Interviewer: What is the target, and where does the binder sit on it?

Designer: It is a bacterial YchJ-like middle NTF2-like domain-containing protein. The site spans helices, strands and loops, with many aromatic side chains. All structures and binding outcomes here are computed predictions, not measurements.

Interviewer: The target sequence is: MTKEKLCPCGSKLKYDNCCQIFIDRIKLPKTPEQLMRSRYTAYSMANIDYIQETMCGDALQDFDALDARNWAQSVKWLKLEVVRSNMSTEYTGIVEFIAYYRYHNKKHRLHEVSQFELIDQRWYYTGQLNL

The starting binder, a 123-residue nanobody, is: QLQLQESGPGLVKPSETLSLTCTVSGGSIRKENVFNGWIRQPPGKGLEWIGHIDHDEDTYYNPSLENRVTISVDTSKNQFSLKLSSVTAADTAVYYCARIELTFGHGGGKVVRGQGTLVTVSS

Here is the predicted structure of the unmutated complex.
């Protein structure tokens, strides 16, 4: 029914060939960047289950699914810019990004460095660094 | 550790202004994607959002209260405040300050709020 659309994550690939394959659990993200882009896309669709399933450690312990859903429904995500993505070790990595959103008719930006870990061949979000 | 503490009078006379201050320790109130604000819970009722203020000092108020509410910041003291004018008995509630930091990595906002302070509107 819906025509093919570009992925919200800004990769310029079609959604069904980009983040959808990860969000629908057809394949696992192979890099921290693929995971981060899929989490952005999932959050922009208020798919909180995917967000929760891709976290571990202290980040998961602090996670409140109801609050996350409420925020996902109250903002409109406009654009994602990945600034850099680096492997710190074979099993750890970071993604620095800027996400733009609208809340109550005002544009905002979120600048974050997210940390990721590879555990049992799956990448997980584990926290953020201070900028 | 980030902590929020409400302070202010627990008793306010009808028609006067309710005034509360929230002091934040362990983190700055002025930060991009941080929203500082107030919620309240009248006796026997659910939580009601009052409003919040962002790092540019733009305010976002509950439409039912917006004509009576002012939220402001004092960044030098790392404090933000609530003023609610022309109070009536219907404004009796436990008032909570809250700090919401939107973090995309955590899948939403991280919310820290105070213990709450009862404000009674009575002659």
């Amino acid at each position: 029914m819906t025509k093919e659309k570009l992925c919200p994550c800004g990769s310029k690939l079609k959604y069904d060939n980009c983040c959808q394959i990860f969000i629908d659990r057809i394949k696992l993200p192979k890099t921290p960047e693929q995971l981060m882009r899929s989490r952005y896309t999932a959050y922009s669709m208020a798919n909180i289950d995917y967000i929760q399933e891709t976290m571990c450690g202290d980040a998961l312990q602090d996670f409140d699914a109801l609050d996350a859903r409420n925020w996902a429904q109250s903002v409109k995500w406009l654009k994602l810019e990945v600034v850099r993505s680096n492997m710190s070790t074979e099993y750890t990595g970071i993604v620095e990004f800027i996400a733009y959103y609208r809340y109550h008719n005002k544009k905002h930006r979120l600048h974050e460095v997210s940390q990721f870990e590879l555990i049992d061949q799956r990448w997980y979000y584990t926290g953020q660094l201070n900028l | 550790q980030l902590q929020l503490q409400e302070s202010g009078p627990g008793l306010v006379k009808p028609s006067e202004t309710l005034s509360l201050t929230c002091t934040v320790s362990g983190g700055s109130i002025r930060k991009e994607n941080v929203f500082n604000g107030w919620i309240r819970q009248p006796p026997g009722k659910g939580l009601e959002w009052i409003g919040h203020i962002d790092h540019d000092e733009d305010t976002y108020y509950n439409p039912s209260l917006e004509n009576r509410v002012t939220i402001s910041v004092d960044t030098s003291k790392n404090q933000f405040s609530l003023k609610l004018s022309s109070v009536t008995a219907a404004d009796t509630a436990v008032y909570y300050c809250a700090r919401i930091e939107l973090t995309f990595g955590h899948g939403g906002g991280k919310v820290v709020r105070g213990q709450g302070t009862l404000v009674t509107v009575s002659s």

How do they meet?

Designer: Numbering runs sequentially along each chain, without an antibody scheme. The binder's CDR1 lies against target residues including Y103, H108 and L110, while CDR2 offers three aspartates to target K106. CDR3 sets F104 among target Y40, Y43, W77 and F97. This is the first working design, the reference until something outranks it.

Interviewer: How should N33→G rank against it in binding the target?

Designer: About level, by prediction. In CDR1, N33 rests against target L110, whereas glycine only grazes target Y101, R109 and L110. Binder H106 adds contacts with target D62 and Y125. The asparagine's packing seems to contribute little in this pose, and the working design stays unchanged.

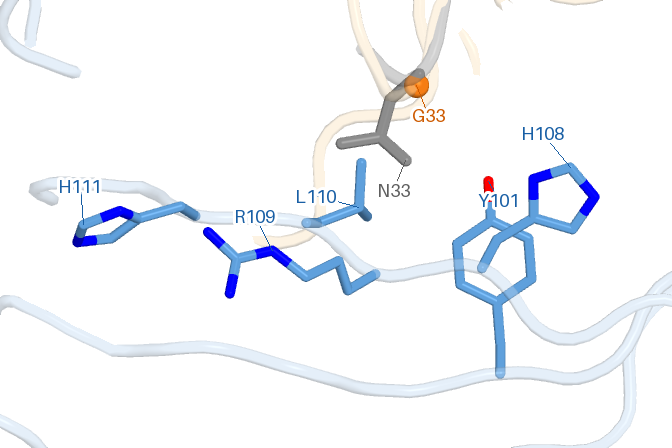
N33→G near target Y101, R109 and L110, with the old side chain gray, the new residue orange and the target's residues blue. These views use one predicted model apiece and draw its polar contacts as dashes; the text follows the consensus of the predictions, so the two can differ.

Interviewer: Does F35→L make the binder less effective?

Designer: Yes, it is predicted to be less effective. This CDR1 phenylalanine lies against target W71, Y103 and H108. Leucine keeps the first two but loses H108, suggesting that a smaller aliphatic group cannot cover the same surface as the flat ring. F35 stays.

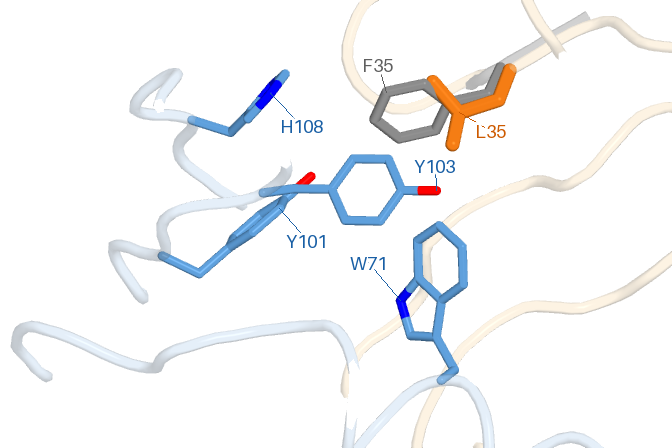
F35→L beside target W71, Y101, Y103 and H108.

Interviewer: Does the V111→E design bind less well than the working design?

Designer: No, it is predicted to bind better. Neither residue at this CDR3 position has a steady target contact. Elsewhere, binder H106 meets target D62, and the backbone of binder G109 hydrogen-bonds to target D67. The benefit may be indirect, through the way the loop settles. E111 is carried forward.

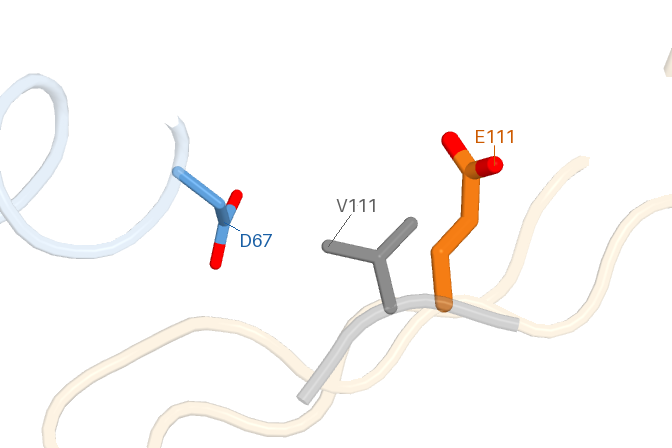
V111→E shown with target D67.

Interviewer: What does L102→I + G105→S do to affinity?

Designer: It raises predicted affinity. Both sit in CDR3. Isoleucine keeps leucine's contacts with target W71 and Y101 and adds W77. Serine trades glycine's backbone hydrogen bonds to target R39 and E112 for packing against Y125 and Q128 and a hydrogen bond to Q128. Binder T103 also gains bonds to target E112 and Q128, although some CDR1 and CDR2 contacts go. Both substitutions join the working design, and neither can take sole credit.

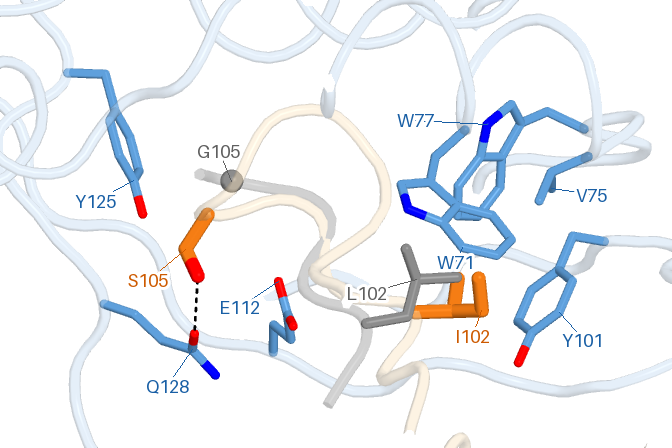
L102→I + G105→S among target W71, W77, Y101, E112, Y125 and Q128.

Interviewer: Gain, loss or no change from N33→Y?

Designer: A large predicted loss. In the working design, N33 now hydrogen-bonds to target Y101 and the backbone of target R109, besides packing against Y101 and L110. Tyrosine merely brushes L110. Its long ring probably cannot place a polar group where the short amide does, so N33 stays.

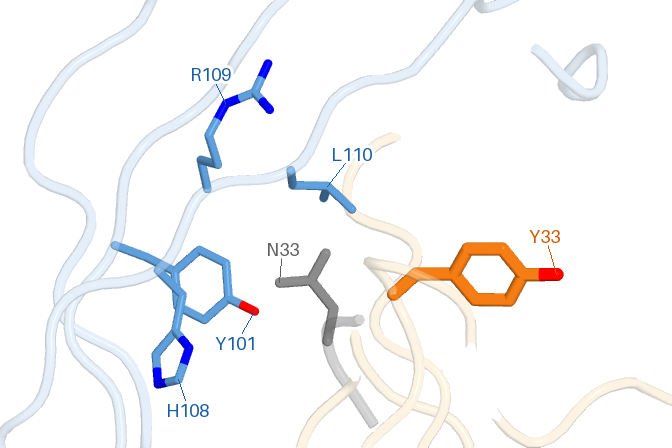
N33→Y near target Y101, H108, R109 and L110.

Interviewer: Where should F35→H rank against the working design?

Designer: Far below it in predicted binding. Histidine still lies against target Y103 and H108 and adds a hydrogen bond to target Y101. However, binder N33 loses its bonds to target Y101 and R109. The polar ring may disrupt its neighbour's interactions, costing more than the new bond supplies.

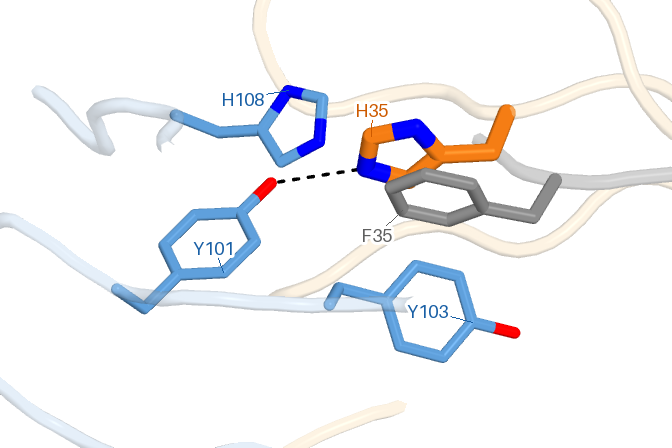
F35→H beside target Y101, Y103 and H108.

Interviewer: Does F35→I + Y60→S make the binder less effective?

Designer: Yes, far less effective, as modelled. Isoleucine keeps target H108 but loses Y103. In CDR2, serine replaces tyrosine's packing against target H104 with a bond to that residue's backbone, while still touching target K106. Binder N33 again loses its bonds to target Y101 and R109. The damage cannot be divided between the substitutions, and neither is kept.

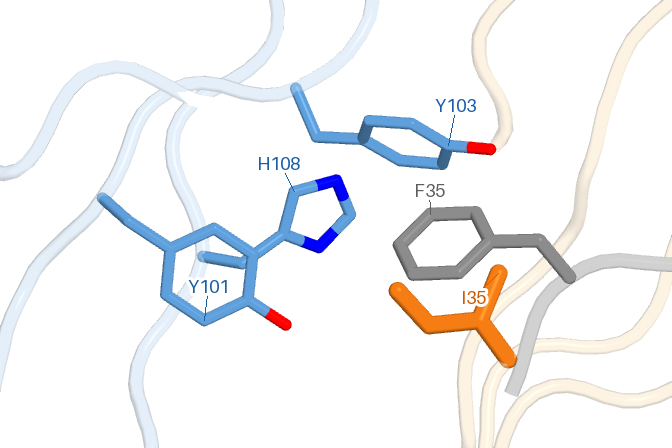
F35→I with target Y101, Y103 and H108.

Interviewer: Does the E111→R design bind less well?

Designer: Yes, less well, by prediction. Binder E111 sits near the like-charged target D67, and arginine turns that into packing and a salt bridge. That looks attractive locally, but binder T103 loses its hydrogen bonds to target E112 and Q128. The arrangement of the whole loop may matter more than one charge pair. E111 stays.

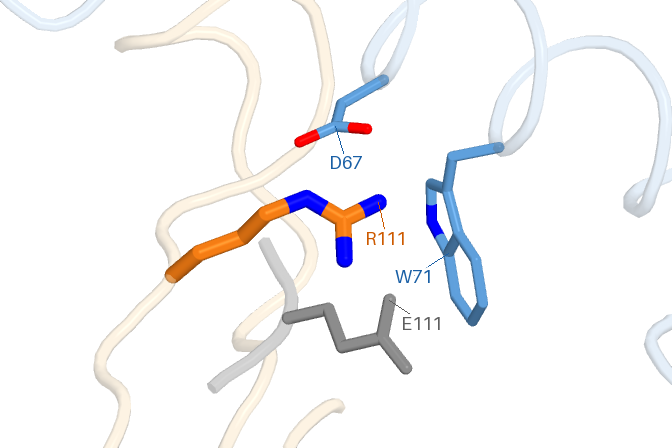
E111→R near target D67 and W71.

Interviewer: What does F35→Y do to affinity?

Designer: It sharply reduces predicted affinity. Tyrosine retains the packing against target Y103 and H108 and adds hydrogen bonds to target Y101 and H108, while binder T103 loses its bonds to target E112 and Q128. Accommodating the hydroxyl may shift the binder, though the contacts do not fully explain so large a drop.

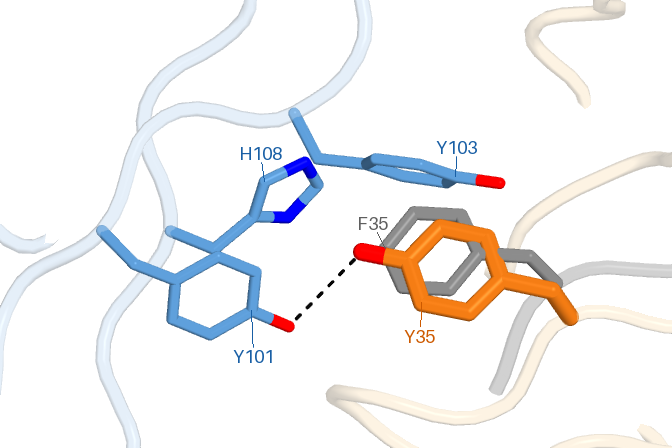
F35→Y alongside target Y101, Y103 and H108.

Interviewer: Gain, loss or no change from I102→F?

Designer: A predicted loss. Isoleucine touches target W71, W77 and Y101; phenylalanine gives up W77 and reaches V75 and Y103. Next door, binder T103 loses both its hydrogen bonds to the target. The bigger side chain may nudge CDR3 out of position, and I102 is retained.

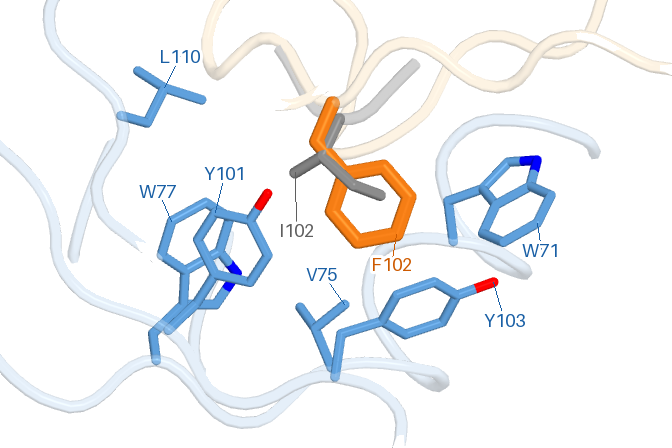
I102→F among target W71, V75, W77, Y101 and Y103.

Interviewer: How should F104→W rank against the working design?

Designer: Roughly level in predicted binding. Tryptophan keeps this CDR3 position's contacts with target Y40, Y43, W77, F97 and L110. It adds target M36 but loses a backbone hydrogen bond to target E112. The pocket appears to accept a larger ring without rewarding it, so F104 stays.

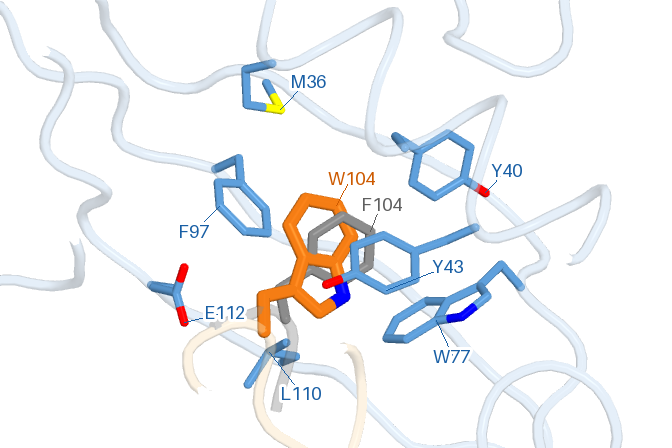
F104→W among target M36, Y40, Y43, W77, F97 and L110.

Interviewer: Does D54→P make the binder less effective?

Designer: Yes, weaker binding is expected. D54 in CDR2 forms a salt bridge with target K106, whereas proline makes no lasting contact, and binder D56 loses its bridge to that lysine too. Losing these bridges with no local replacement may be the cost, or proline may constrain the loop unfavorably. D54 stays.

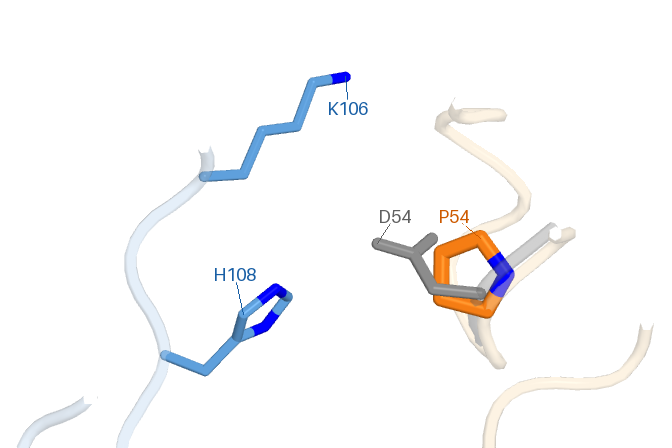
D54→P near target K106 and H108.

Interviewer: Does the S105→V design bind less well?

Designer: Yes, less well in the model. Valine still touches target Q128 but lacks serine's hydrogen bond to it and loses contact with target Y125. Binder T103 also loses its bond to Q128. This spot seems to favor a small side chain with a hydroxyl.

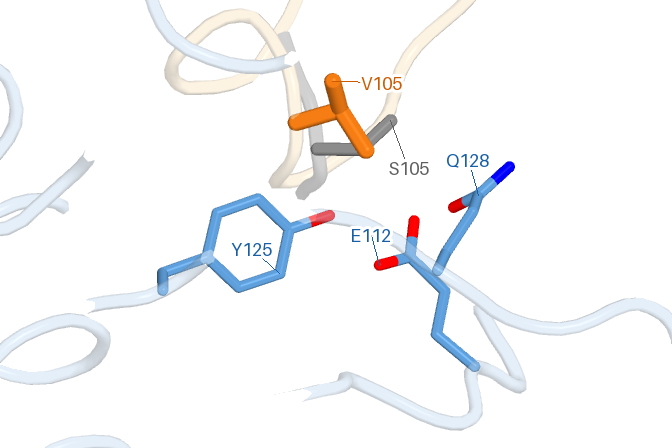
S105→V beside target E112, Y125 and Q128.

Interviewer: What does N33→V do to affinity?

Designer: It greatly reduces computed affinity. Valine preserves the contact with target L110, but its side chain cannot hydrogen-bond to target Y101 or the R109 backbone. Binder I102 also loses target W77. As with tyrosine, the missing bonds probably matter; glycine was tolerated in a design where N33 had not formed them.

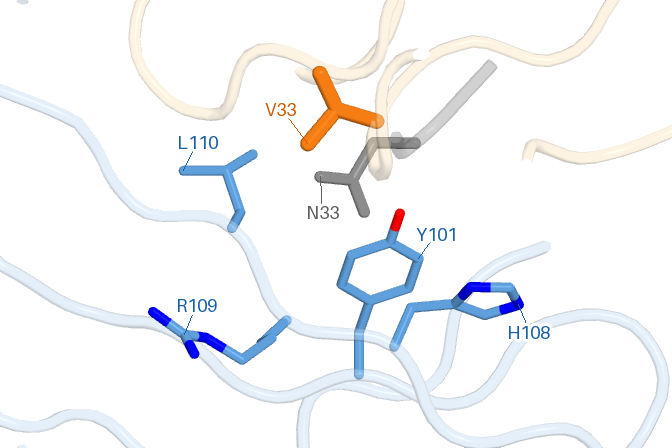
N33→V with target Y101, H108, R109 and L110.

Interviewer: Gain, loss or no change from S105→I?

Designer: A loss, by prediction. Isoleucine touches both target Y125 and Q128, as serine does, but makes no hydrogen bond to Q128. Together with valine, that suggests hydrophobic contact cannot replace the polar interaction here. S105 remains.

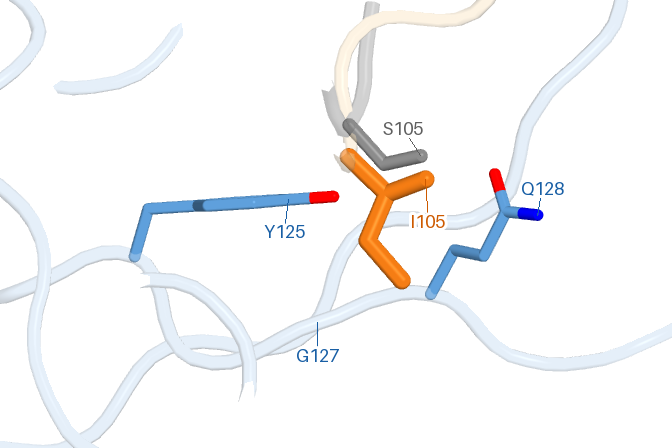
S105→I near target Y125, G127 and Q128.

Interviewer: Where should Y60→D rank against the working design?

Designer: Above it in predicted binding. Tyrosine rests against target H104 and K106. Aspartate packs against target N105 and K106 and hydrogen-bonds to both the side chain and backbone of N105. The backbones of binder T59 and Y61 gain bonds to target K106 and N105, respectively, and binder F35 reaches target Y101. Binder D54, D56 and D58 all lose their salt bridges to K106, so the new network apparently more than compensates. D60 is carried forward.

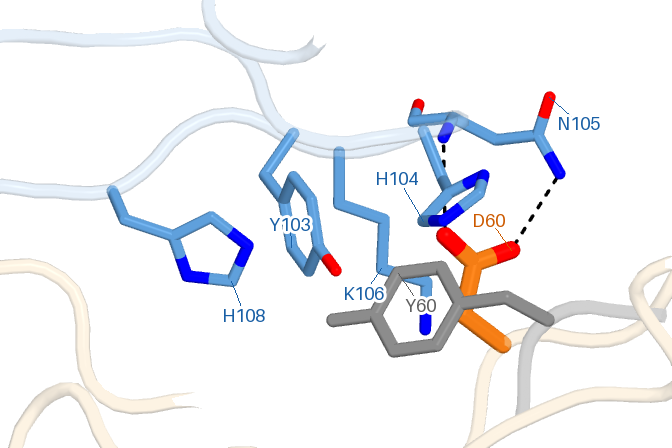
Y60→D beside target Y103, H104, N105 and K106.

Interviewer: Does D60→Q + G109→M make the binder less effective?

Designer: Yes, less effective, as computed. Glutamine touches target H104 but loses aspartate's bonds to N105. The backbone bonds from binder T59 and Y61 go too, although binder D54 and D56 regain their salt bridges. In CDR3, methionine lies against target W71 and V75, where glycine only skimmed W71. The lost network is a plausible cause, but the two effects are not separated. Neither substitution is kept.

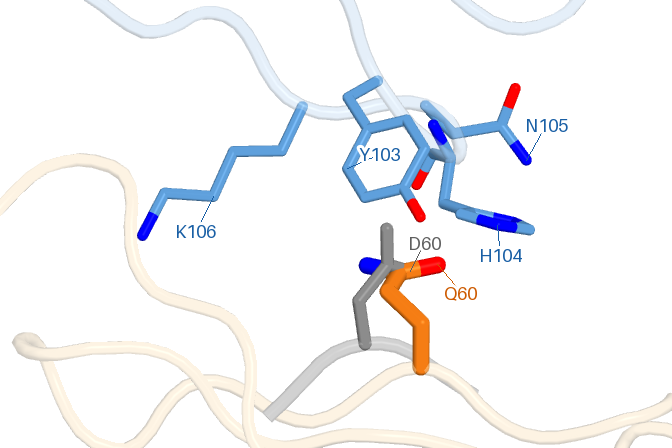
D60→Q with target Y103, H104, N105 and K106.

Interviewer: Does the F35→G design bind less well?

Designer: Yes, far less well, by prediction. Glycine removes the ring that lies against target Y101, Y103 and H108. No reliable bound arrangement emerges, so its contacts cannot be described. The ring probably helps seat the binder.

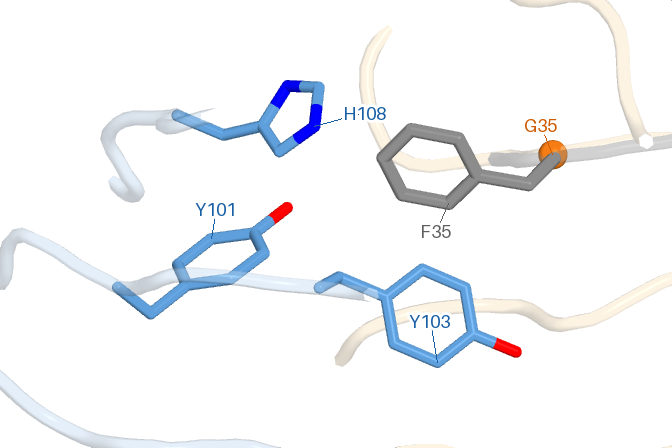
F35→G laid onto the earlier design's pose, with target Y101, Y103 and H108.

Interviewer: Which design is best overall?

Designer: The one carrying Y60→D + L102→I + G105→S + V111→E. It is predicted to bind far better than the start, with a confidently modelled interface. Its sequence is: QLQLQESGPGLVKPSETLSLTCTVSGGSIRKENVFNGWIRQPPGKGLEWIGHIDHDEDTDYNPSLENRVTISVDTSKNQFSLKLSSVTAADTAVYYCARIEITFSHGGGKEVRGQGTLVTVSS

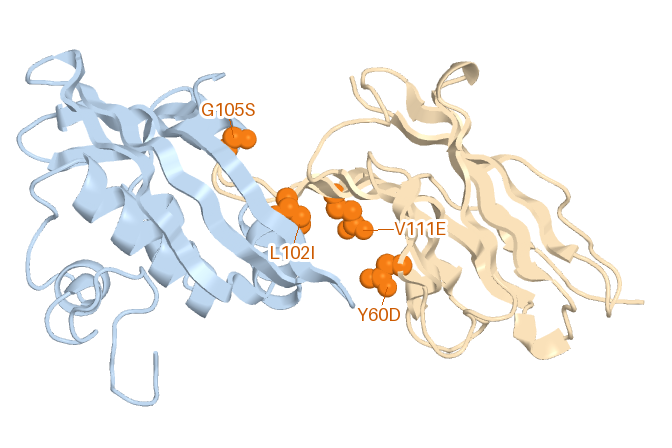
The whole final complex, with the target pale blue, the binder pale orange and side chains that differ from the start as orange spheres.

Interviewer: What does this target want from a binder?

Designer: The predictions favor closely fitted hydrophobic groups against its aromatic residues. Binder position 35 prefers phenylalanine over every alternative tried. Position 102 suits isoleucine better than phenylalanine, while 104 fills its pocket about equally well with phenylalanine or tryptophan.

Around these, the predictions favor short polar side chains: binder N33 for target Y101 and R109, binder D60 for target N105, and binder S105 for target Q128. Glutamate is preferred at binder 111, apparently for indirect reasons.

They argue against tyrosine or valine at binder 33, proline at 54 and branched hydrophobic residues at 105. An added contact is also no guarantee of improvement: designs that gain one while losing the hydrogen bonds of binder N33 or T103 are predicted to bind less well.